# Side-chain edits in a minibinder against ribose 5-phosphate isomerase B

The target, ribose 5-phosphate isomerase B: MKLVISADHAGFPLKEDVRAYLTKAGHEIVDLGAFNGNNPDDYPDFAELVGNAINEGVAKRGILICGSGVGVCVAANKIPGIRAGMCHDTYSAHQGVEHDDMNVVVLGARIIGAALAYEVVDAFIGAKFQATEERFKRRFNKVMAIEAKYRCGDGSTSKA

The starting minibinder, of 85 residues: QDFEYIVRRSVKVLKDQAKYKKGAILASKAIDLLNLWRKQPEVIGSPAKARGVDEFIAALERFKRTGNFPRLVAAADRFLEVLDQ

Backbone model:
Amino acid sequence: MKLVISADHAGFPLKEDVRAYLTKAGHEIVDLGAFNGNNPDDYPDFAELVGNAINEGVAKRGILICGSGVGVCVAANKIPGIRAGMCHDTYSAHQGVEHDDMNVVVLGARIIGAALAYEVVDAFIGAKFQATEERFKRRFNKVMAIEAKYRCGDGSTSKA
Amino acid sequence: QDFEYIVRRSVKVLKDQAKYKKGAILASKAIDLLNLWRKQPEVIGSPAKARGVDEFIAALERFKRTGNFPRLVAAADRFLEVLDQ
């Protein structure tokens, strides 16, 4: 599978481990940085890189890694078309795709070690959205409707 | 891990990905990395590498202002040629 991956400085060592693991397994990995674990950086920048790469069609799914993962998950979900879930167990990772068409998995490098991270990303990659299930399609559409409703606010018109 | 290797990976990512929206973020991160590398003995001790780094940083700053991706690719290719010597 083709995937985008990114991390801030705190997630950089785990990102390198996950990138190498998935590359060895035959996946095509587009690494959007960081490329140094020592530079001060801001996690929202990496969420934007991954979110934009998915929205531009570079890859269908992405992996974001930061310290706890919490902030980057919040930031990713502000980007239209992105459905990010923080997953430190294999069940959340595959069920988020199967039921909710999750397209970004988020990991906290201070929470999860490499061995479990490999199992989590494998579960995420191996899963497919169950689009033929009417209840999952209905719930997905309701989630997208929430995004559309609140992106424009209380009826304010965005400039083009 | 070799610092030059990391720099080369960043340049390859720029050539592949800076054409998309938010390419200015990639350029900003590359500038930060190059500023750190600029201070390393292997760059300080090589006038050719030091000049190459300074010129490529200037090209990245121009890209952030202009979005001129073909000009960025040309600068990236020139920079990689300097590193290959």
């Amino acid at each position: 599978m083709k995937l985008v991956i990114s991390a801030d400085h705190a997630g950089f060592p785990l990102k390198e481990d996950v990138r190498a693991y998935l590359t060895k397994a035959g996946h095509e990995i587009v690494d959007l940085g960081a490329f140094n674990g020592n530079n001060p950086d801001d996690y929202p920048d990496f969420a934007e890189l991954v979110g934009n790469a998915i929205n531009e069609g570079v890859a269908k799914r992405g992996i974001l890694i930061c310290g706890s993962g919490v902030g980057v998950c919040v930031a990713a979900n502000k980007i239209p078309g992105i459905r990010a879930g923080m997953c430190h167990d294999t069940y959340s990772a595959h069920q988020g795709v199967e039921h909710d068409d999750m397209n970004v998995v988020v990991l906290g490098a201070r929470i999860i070690g490499a061995a479990l991270a490999y199992e989590v990303v494998d579960a995420f990659i191996g899963a497919k959205f169950q689009a033929t299930e009417e209840r999952f399609k209905r719930r997905f559409n309701k989630v997208m409707a929430i995004e559309a409703k609140y992106r424009c606010g209380d009826g304010s018109t965005s400039k083009a | 891990q070799d610092f030059e290797y990391i720099v080369r990976r960043s340049v390859k990512v720029l050539k592949d990905q800076a054409k998309y929206k938010k390419g200015a973020i990639l350029a900003s991160k590359a500038i930060d990395l190059l500023n750190l590398w600029r201070k390393q003995p292997e760059v300080i001790g090589s006038p050719a590498k030091a000049r190459g780094v300074d010129e490529f940083i200037a090209a990245l700053e121009r890209f952030k202002r202009t979005g001129n991706f073909p000009r960025l690719v040309a600068a990236a290719d020139r920079f990689l040629e300097v590193l290959d010597q």

The site on the target runs from a loop carrying F35, N36 and N39, across L32, to a helix presenting D45, F46, E48, L49, N52, A53 and E56, with V58 just beyond. Target F12 and the charged residues K15, E16, R19 and D31 flank the F35 end. The binder meets this surface with its first two helices and the loop between them.

Every structure and binding effect described here comes from computation rather than measurement. Each step edits the baseline, the best design so far, and is compared with it.

## Step 1: L26F

When L26F is put into the binder, predicted affinity for the target falls sharply. Binder L26, in the second helix, rests against target L49, whereas the phenylalanine variant cannot be placed on the target with confidence. A rigid aromatic ring may be too large for this meeting of leucines. The starting design remains the baseline.

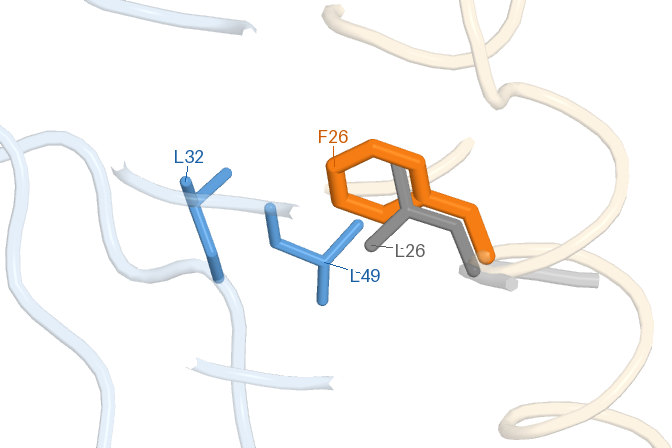
L26F is shown near target L32 and L49, with the old side chain in gray, the new one in orange and target residues in blue. Only one of the repeated predictions is pictured each time, with dashes for its possible hydrogen bonds; only those that persist from model to model count as bonds in the text.

## Step 2: V13K and Y20H

If V13K and Y20H are made together, the binder is expected to bind far worse. In the baseline, V13 in the first helix touches target F35, and Y20 in the loop lies against target E56 and V58. The variant has no reliable bound structure. Both edits make a packing residue more polar, but their effects cannot be separated, and neither is kept.

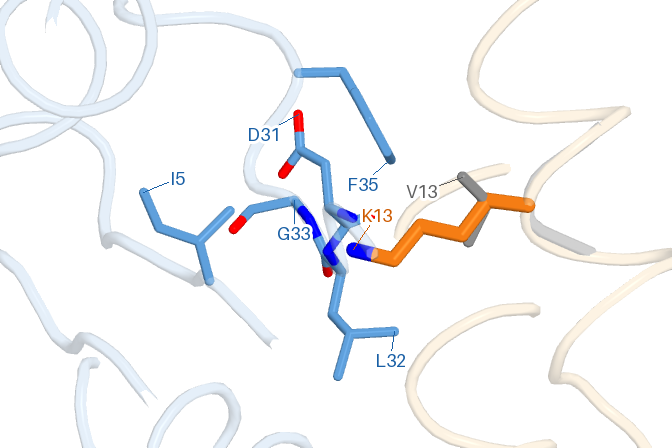
V13K, overlaid on the baseline pose, is shown with target D31, L32 and F35.

## Step 3: K21A

The K21A form of the binder is predicted to grip the target about as tightly. Binder K21 opens the second helix, touching target E56 and making a backbone hydrogen bond to target N52. Alanine makes backbone hydrogen bonds to both, which suggests that the main chain does the useful work here. With no clear gain, the baseline keeps lysine.

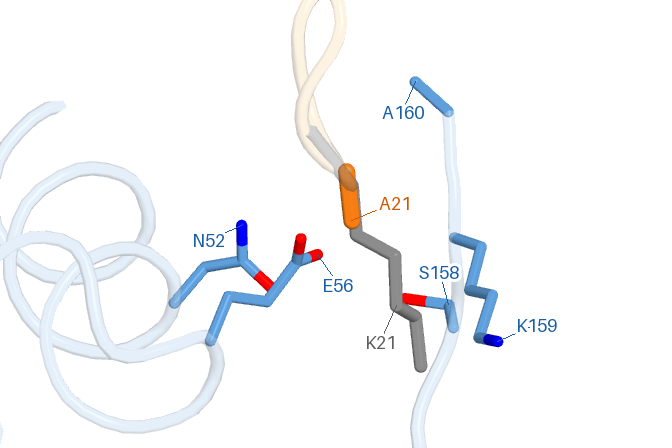
K21A is shown with target residues including N52 and E56.

## Step 4: L26V

Within the binder, the L26V change greatly decreases computed affinity. Where leucine reaches target L49, valine leaves the whole complex uncertain. It is shorter and branches closer to the backbone, so it may fall short of that partner or sit less comfortably in the helix. Leucine stays.

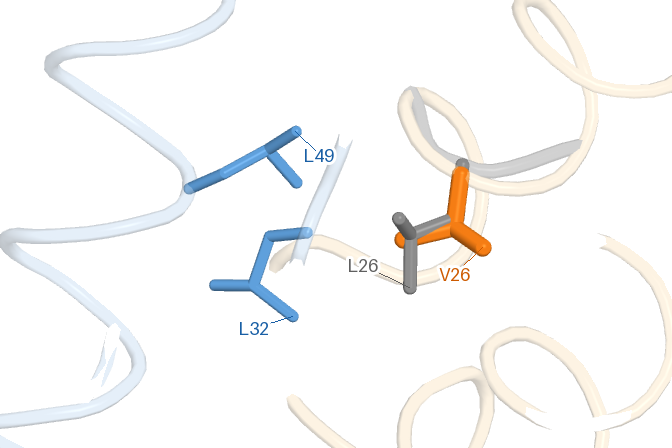
L26V, overlaid on the baseline pose, appears beside target L32 and L49.

## Step 5: L26M

When L26M is introduced, modelled affinity drops steeply, and the edit is set aside. Methionine is hydrophobic and close to leucine in size, yet no dependable binding arrangement emerges. Since larger, smaller and more flexible replacements all fare badly, the contact with target L49 seems to depend on leucine's particular shape.

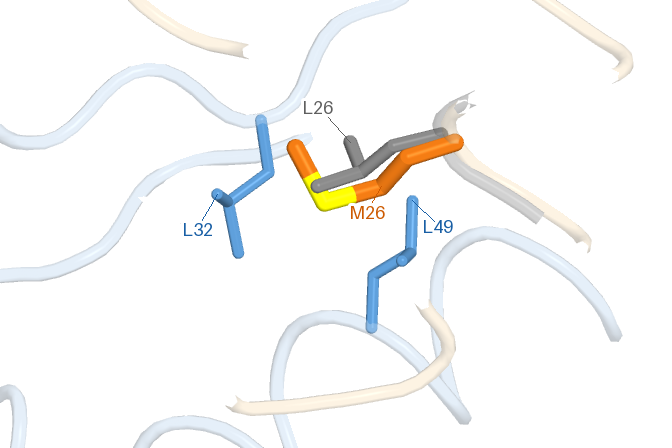
L26M is overlaid on the baseline pose near target L32 and L49.

## Step 6: S10F

If S10F is made, the binder is predicted to bind much worse. The small S10, in the binder's first helix, lies against target F35. A second ring might in principle stack there, but the variant finds no convincing placement, perhaps because the helix sits too close to admit it. Serine is retained.

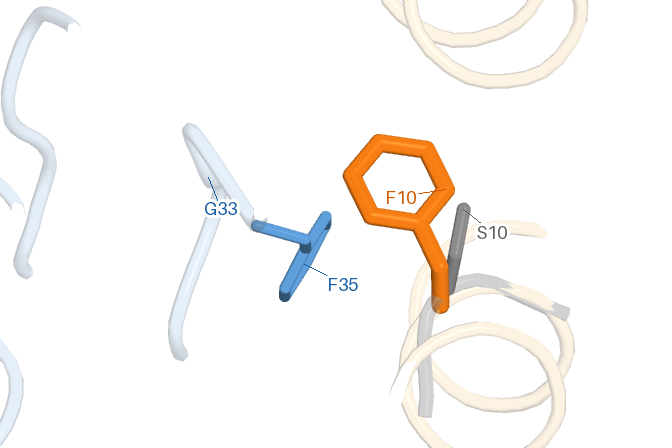
S10F, overlaid on the baseline pose, is shown with target G33 and F35.

## Step 7: K21H

The K21H form is expected to grip the target far less tightly and is discarded. The baseline contacts with target N52 and E56 give way to an uncertain complex. Because alanine is tolerated, losing lysine is an unlikely cause. The histidine ring may fit poorly at the start of the helix, though the contacts do not settle this.

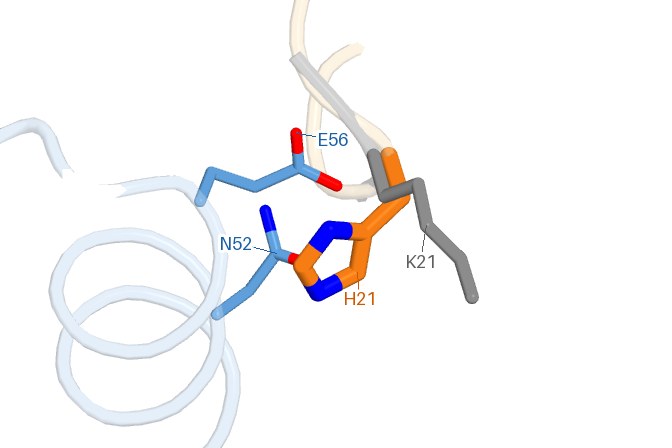
K21H is overlaid on the baseline pose beside target N52 and E56.

## Step 8: R9W

Within the binder, R9W strongly decreases predicted affinity. R9, in the first helix, forms salt bridges with target E16 and D31 and touches target F35, while lying near the target's positive K15 and R19. Tryptophan yields no trustworthy bound structure. It can form neither bridge, and that loss, or its bulk, probably outweighs any relief from repulsion. Arginine stays.

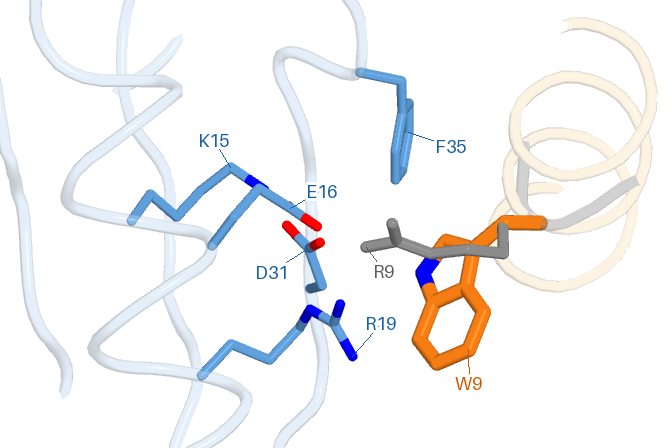
R9W, overlaid on the baseline pose, appears among target K15, E16, R19, D31 and F35.

## Step 9: K29N

When K29N is put into the binder, computed affinity falls a long way. K29, in the second helix, lies along target D45 and F46 and forms a salt bridge with D45. Asparagine is shorter and neutral, so the variant's lack of a well-defined pose plausibly reflects lost reach and charge. The baseline is unchanged.

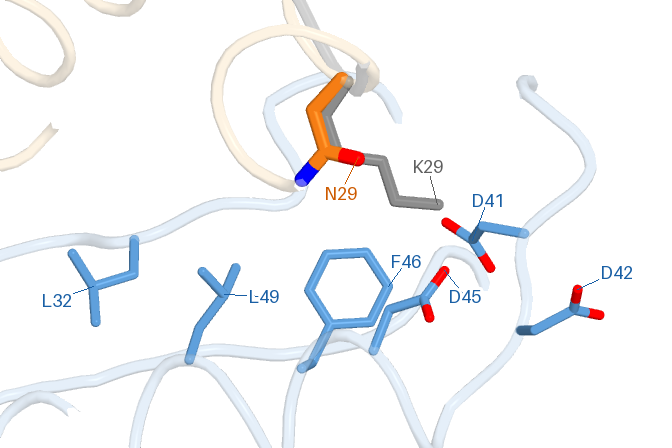
K29N is overlaid on the baseline pose near target D45, F46 and L49.

## Step 10: S10Y and V13R

If S10Y and V13R are both made, the binder is expected to bind far worse. Binder S10 and V13 sit about a helical turn apart, and both meet target F35. Larger residues may crowd that ring, but the complex is too uncertain to show this, and neither edit can be blamed alone. Both are dropped.

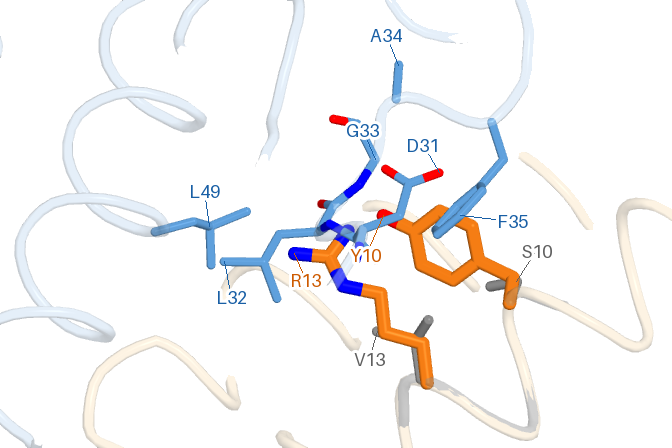
S10Y and V13R, overlaid on the baseline pose, are shown with target D31 through F35 and L49.

## Step 11: Y20K

The Y20K form is predicted to hold the target much less tightly. Tyrosine in the binder's loop covers target E56 and V58. Lysine could in principle pair with the glutamate, yet no credible complex results. The broad aromatic surface appears more useful here than a complementary charge, and tyrosine remains.

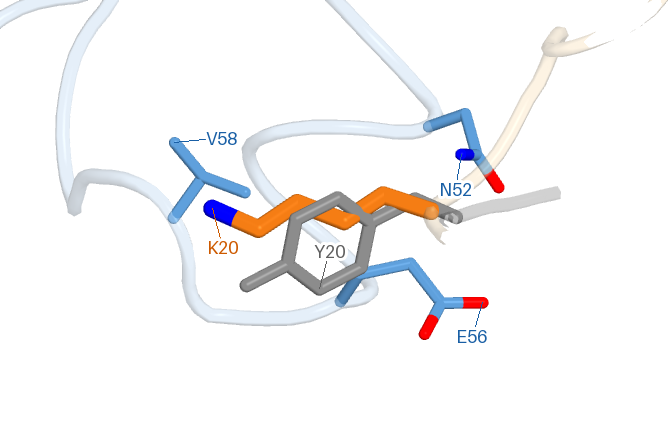
Y20K is overlaid on the baseline pose beside target N52, E56 and V58.

## Step 12: K22F

Within the binder, the K22F change greatly increases predicted affinity. K22, early in the second helix, touches target E48 and N52 and forms a salt bridge with E48. Phenylalanine gives up that bridge, settles against target L32, L49, N52, A53 and V58, and makes a backbone hydrogen bond to target E56. Elsewhere, binder I6 gains contact with target N36.

The ring's partners are mostly nonpolar, and burying such a patch is probably worth more than a salt bridge that competes with water. K22F enters the baseline.

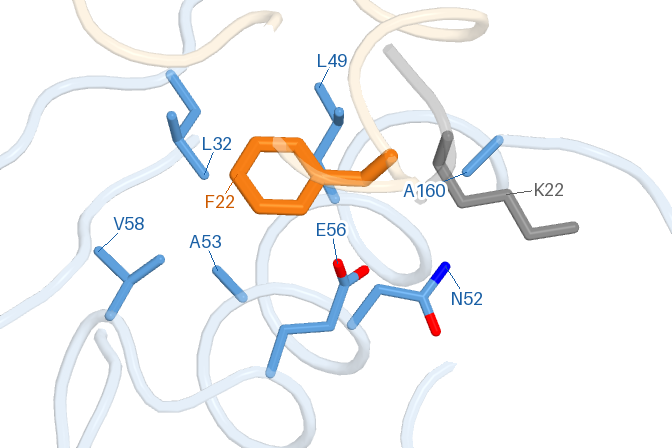
K22F is shown among target L32, L49, N52, A53, E56 and V58.

## Step 13: S10R

When S10R is put into the new baseline, modelled affinity falls. Arginine keeps serine's contact with target F35 and adds a hydrogen bond to the backbone of target L32, but binder Q17 loses its own contact with that leucine. As with phenylalanine, accommodating a large residue here may cost more than it returns. The edit is not kept.

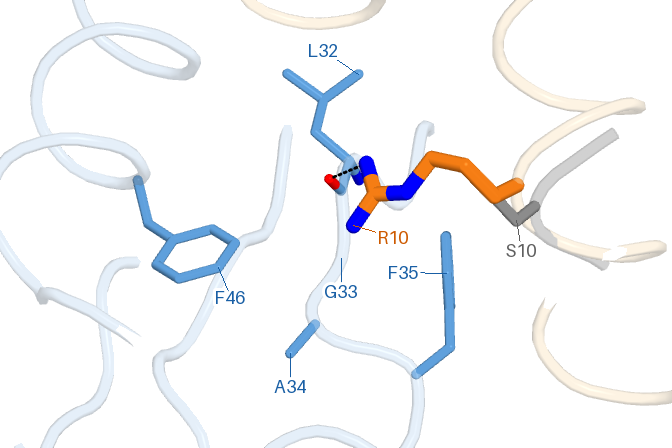
S10R is shown with target L32, G33, A34, F35 and F46.

## Step 14: Q17E

If Q17E is made, the binder is expected to bind about equally well. At this first-helix position, glutamine and glutamate both lie against target V30 and L32. Their shapes are similar, so the contact seems to rely on packing more than on the terminal charge. The baseline retains glutamine.

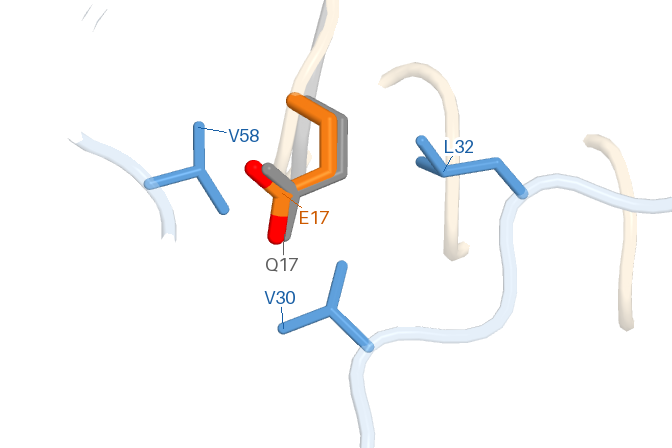
Q17E appears beside target V30, L32 and V58.

## Step 15: V13D

The V13D form is computed to grip the target far less tightly. Valine offers target F35 a nonpolar surface, while the aspartate variant has no reliable placement. Burying a carboxylate against the ring, near target D31, is likely to be costly, and aspartate also tends to weaken helices. The edit is rejected.

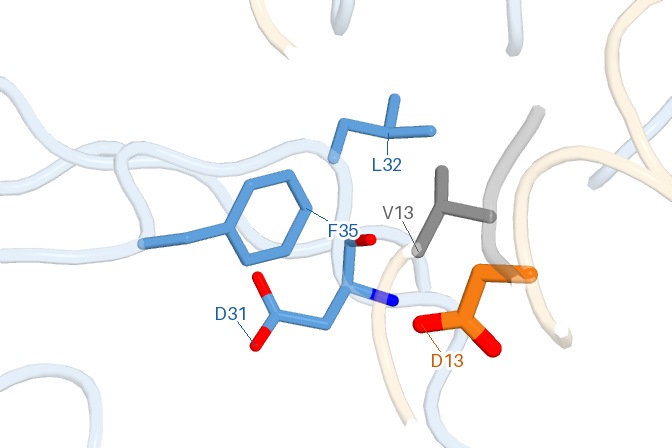
V13D is shown with target D31, L32 and F35.

## Step 16: I6N

Within the binder, I6N increases predicted affinity. I6, in the first helix, touches target F35 and N36. Asparagine still meets F35 and adds a hydrogen bond to its backbone, although the N36 contact goes and binder Q17 parts from target L32. The new bond may anchor the helix well enough to offset these losses. I6N joins K22F in the baseline.

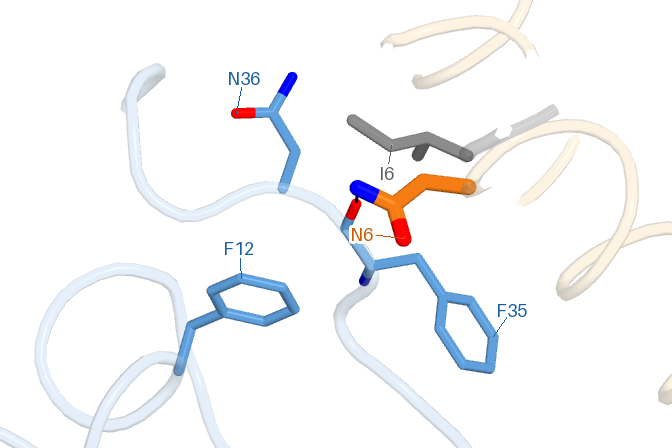
I6N is shown near target F12, F35 and N36.

## Step 17: F3W

When F3W is introduced, computed affinity roughly holds. F3, near the beginning of the binder's first helix, only grazes target N36, and tryptophan makes fuller contact with it. Extra packing on a polar loop residue at the edge of the site apparently adds little, and the edit is not carried forward.

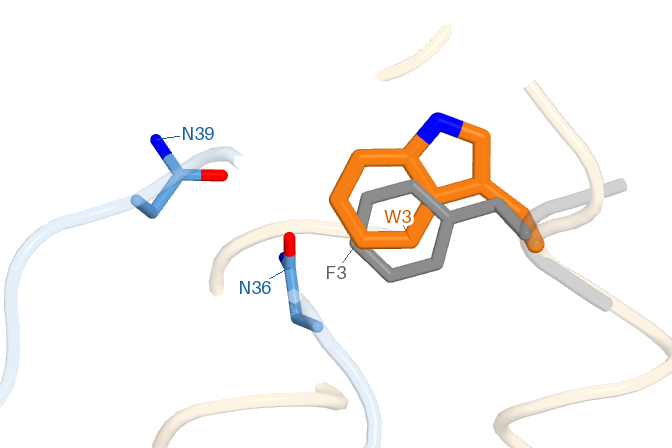
F3W appears beside target N36 and N39.

## Step 18: N6Y and V13A

If N6Y and V13A are made together, the binder is predicted to bind better. Tyrosine gives up asparagine's hydrogen bond but touches target F12 as well as F35, while alanine preserves valine's contact with F35. Binder R9, Q17 and L33 also gain packing against target R19, L32 and F35, respectively.

The tyrosine may complete an aromatic cluster, and the smaller alanine may let the helix settle closer, but neither edit is tested alone. Both enter the baseline.

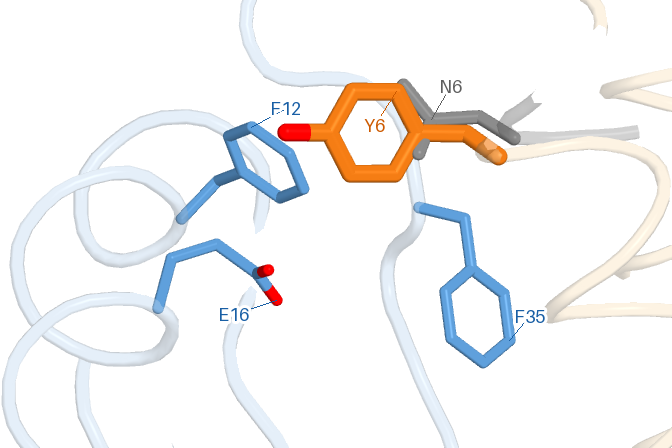
N6Y is shown with target F12, E16 and F35.

## I6Y, V13A and K22F together

The best design overall differs from the start by I6Y, V13A and K22F. Its interface is modelled with confidence, and it is predicted to bind far better than the starting minibinder.

Its sequence: QDFEYYVRRSVKALKDQAKYKFGAILASKAIDLLNLWRKQPEVIGSPAKARGVDEFIAALERFKRTGNFPRLVAAADRFLEVLDQ

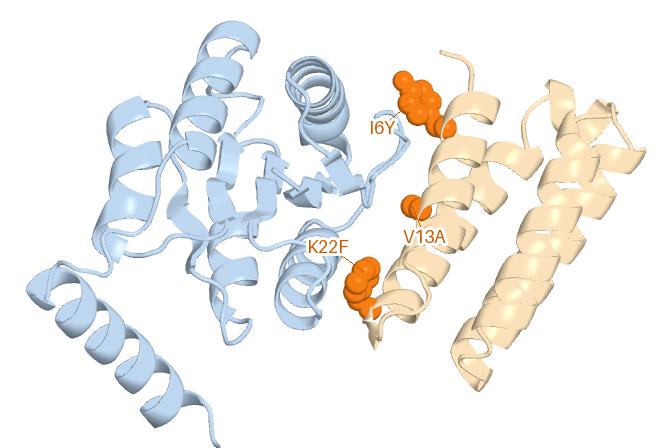
The whole final complex shows the target in pale blue and the binder in pale orange, with the side chains from I6Y, V13A and K22F as orange spheres.

## What the target asks of a binder

The predictions favor covering two largely nonpolar areas. At the patch formed by target L32, L49, A53 and V58, binder F22 brings the largest gain. Beside it, binder position 26 prefers leucine to phenylalanine, valine or methionine, and position 20 prefers tyrosine to lysine.

Around target F35, the favored combination is tyrosine at binder position 6, reaching target F12, with small residues at positions 10 and 13. Asparagine at 6 also improves on isoleucine, apparently through hydrogen bonding. Bulk at 10 is best avoided, as is charge at 13, although only aspartate is tested there in isolation.

On the flanks, the predictions favor long, positive side chains: binder R9 for target E16 and D31, and binder K29 for target D45. There is more latitude at binder positions 3, 17 and 21, which accept tryptophan, glutamate and alanine, respectively, though histidine at 21 should be avoided. Overall, the predictions favor keeping these flanking salt bridges and adding aromatic rings only where the target offers both room and a nonpolar surface to bury.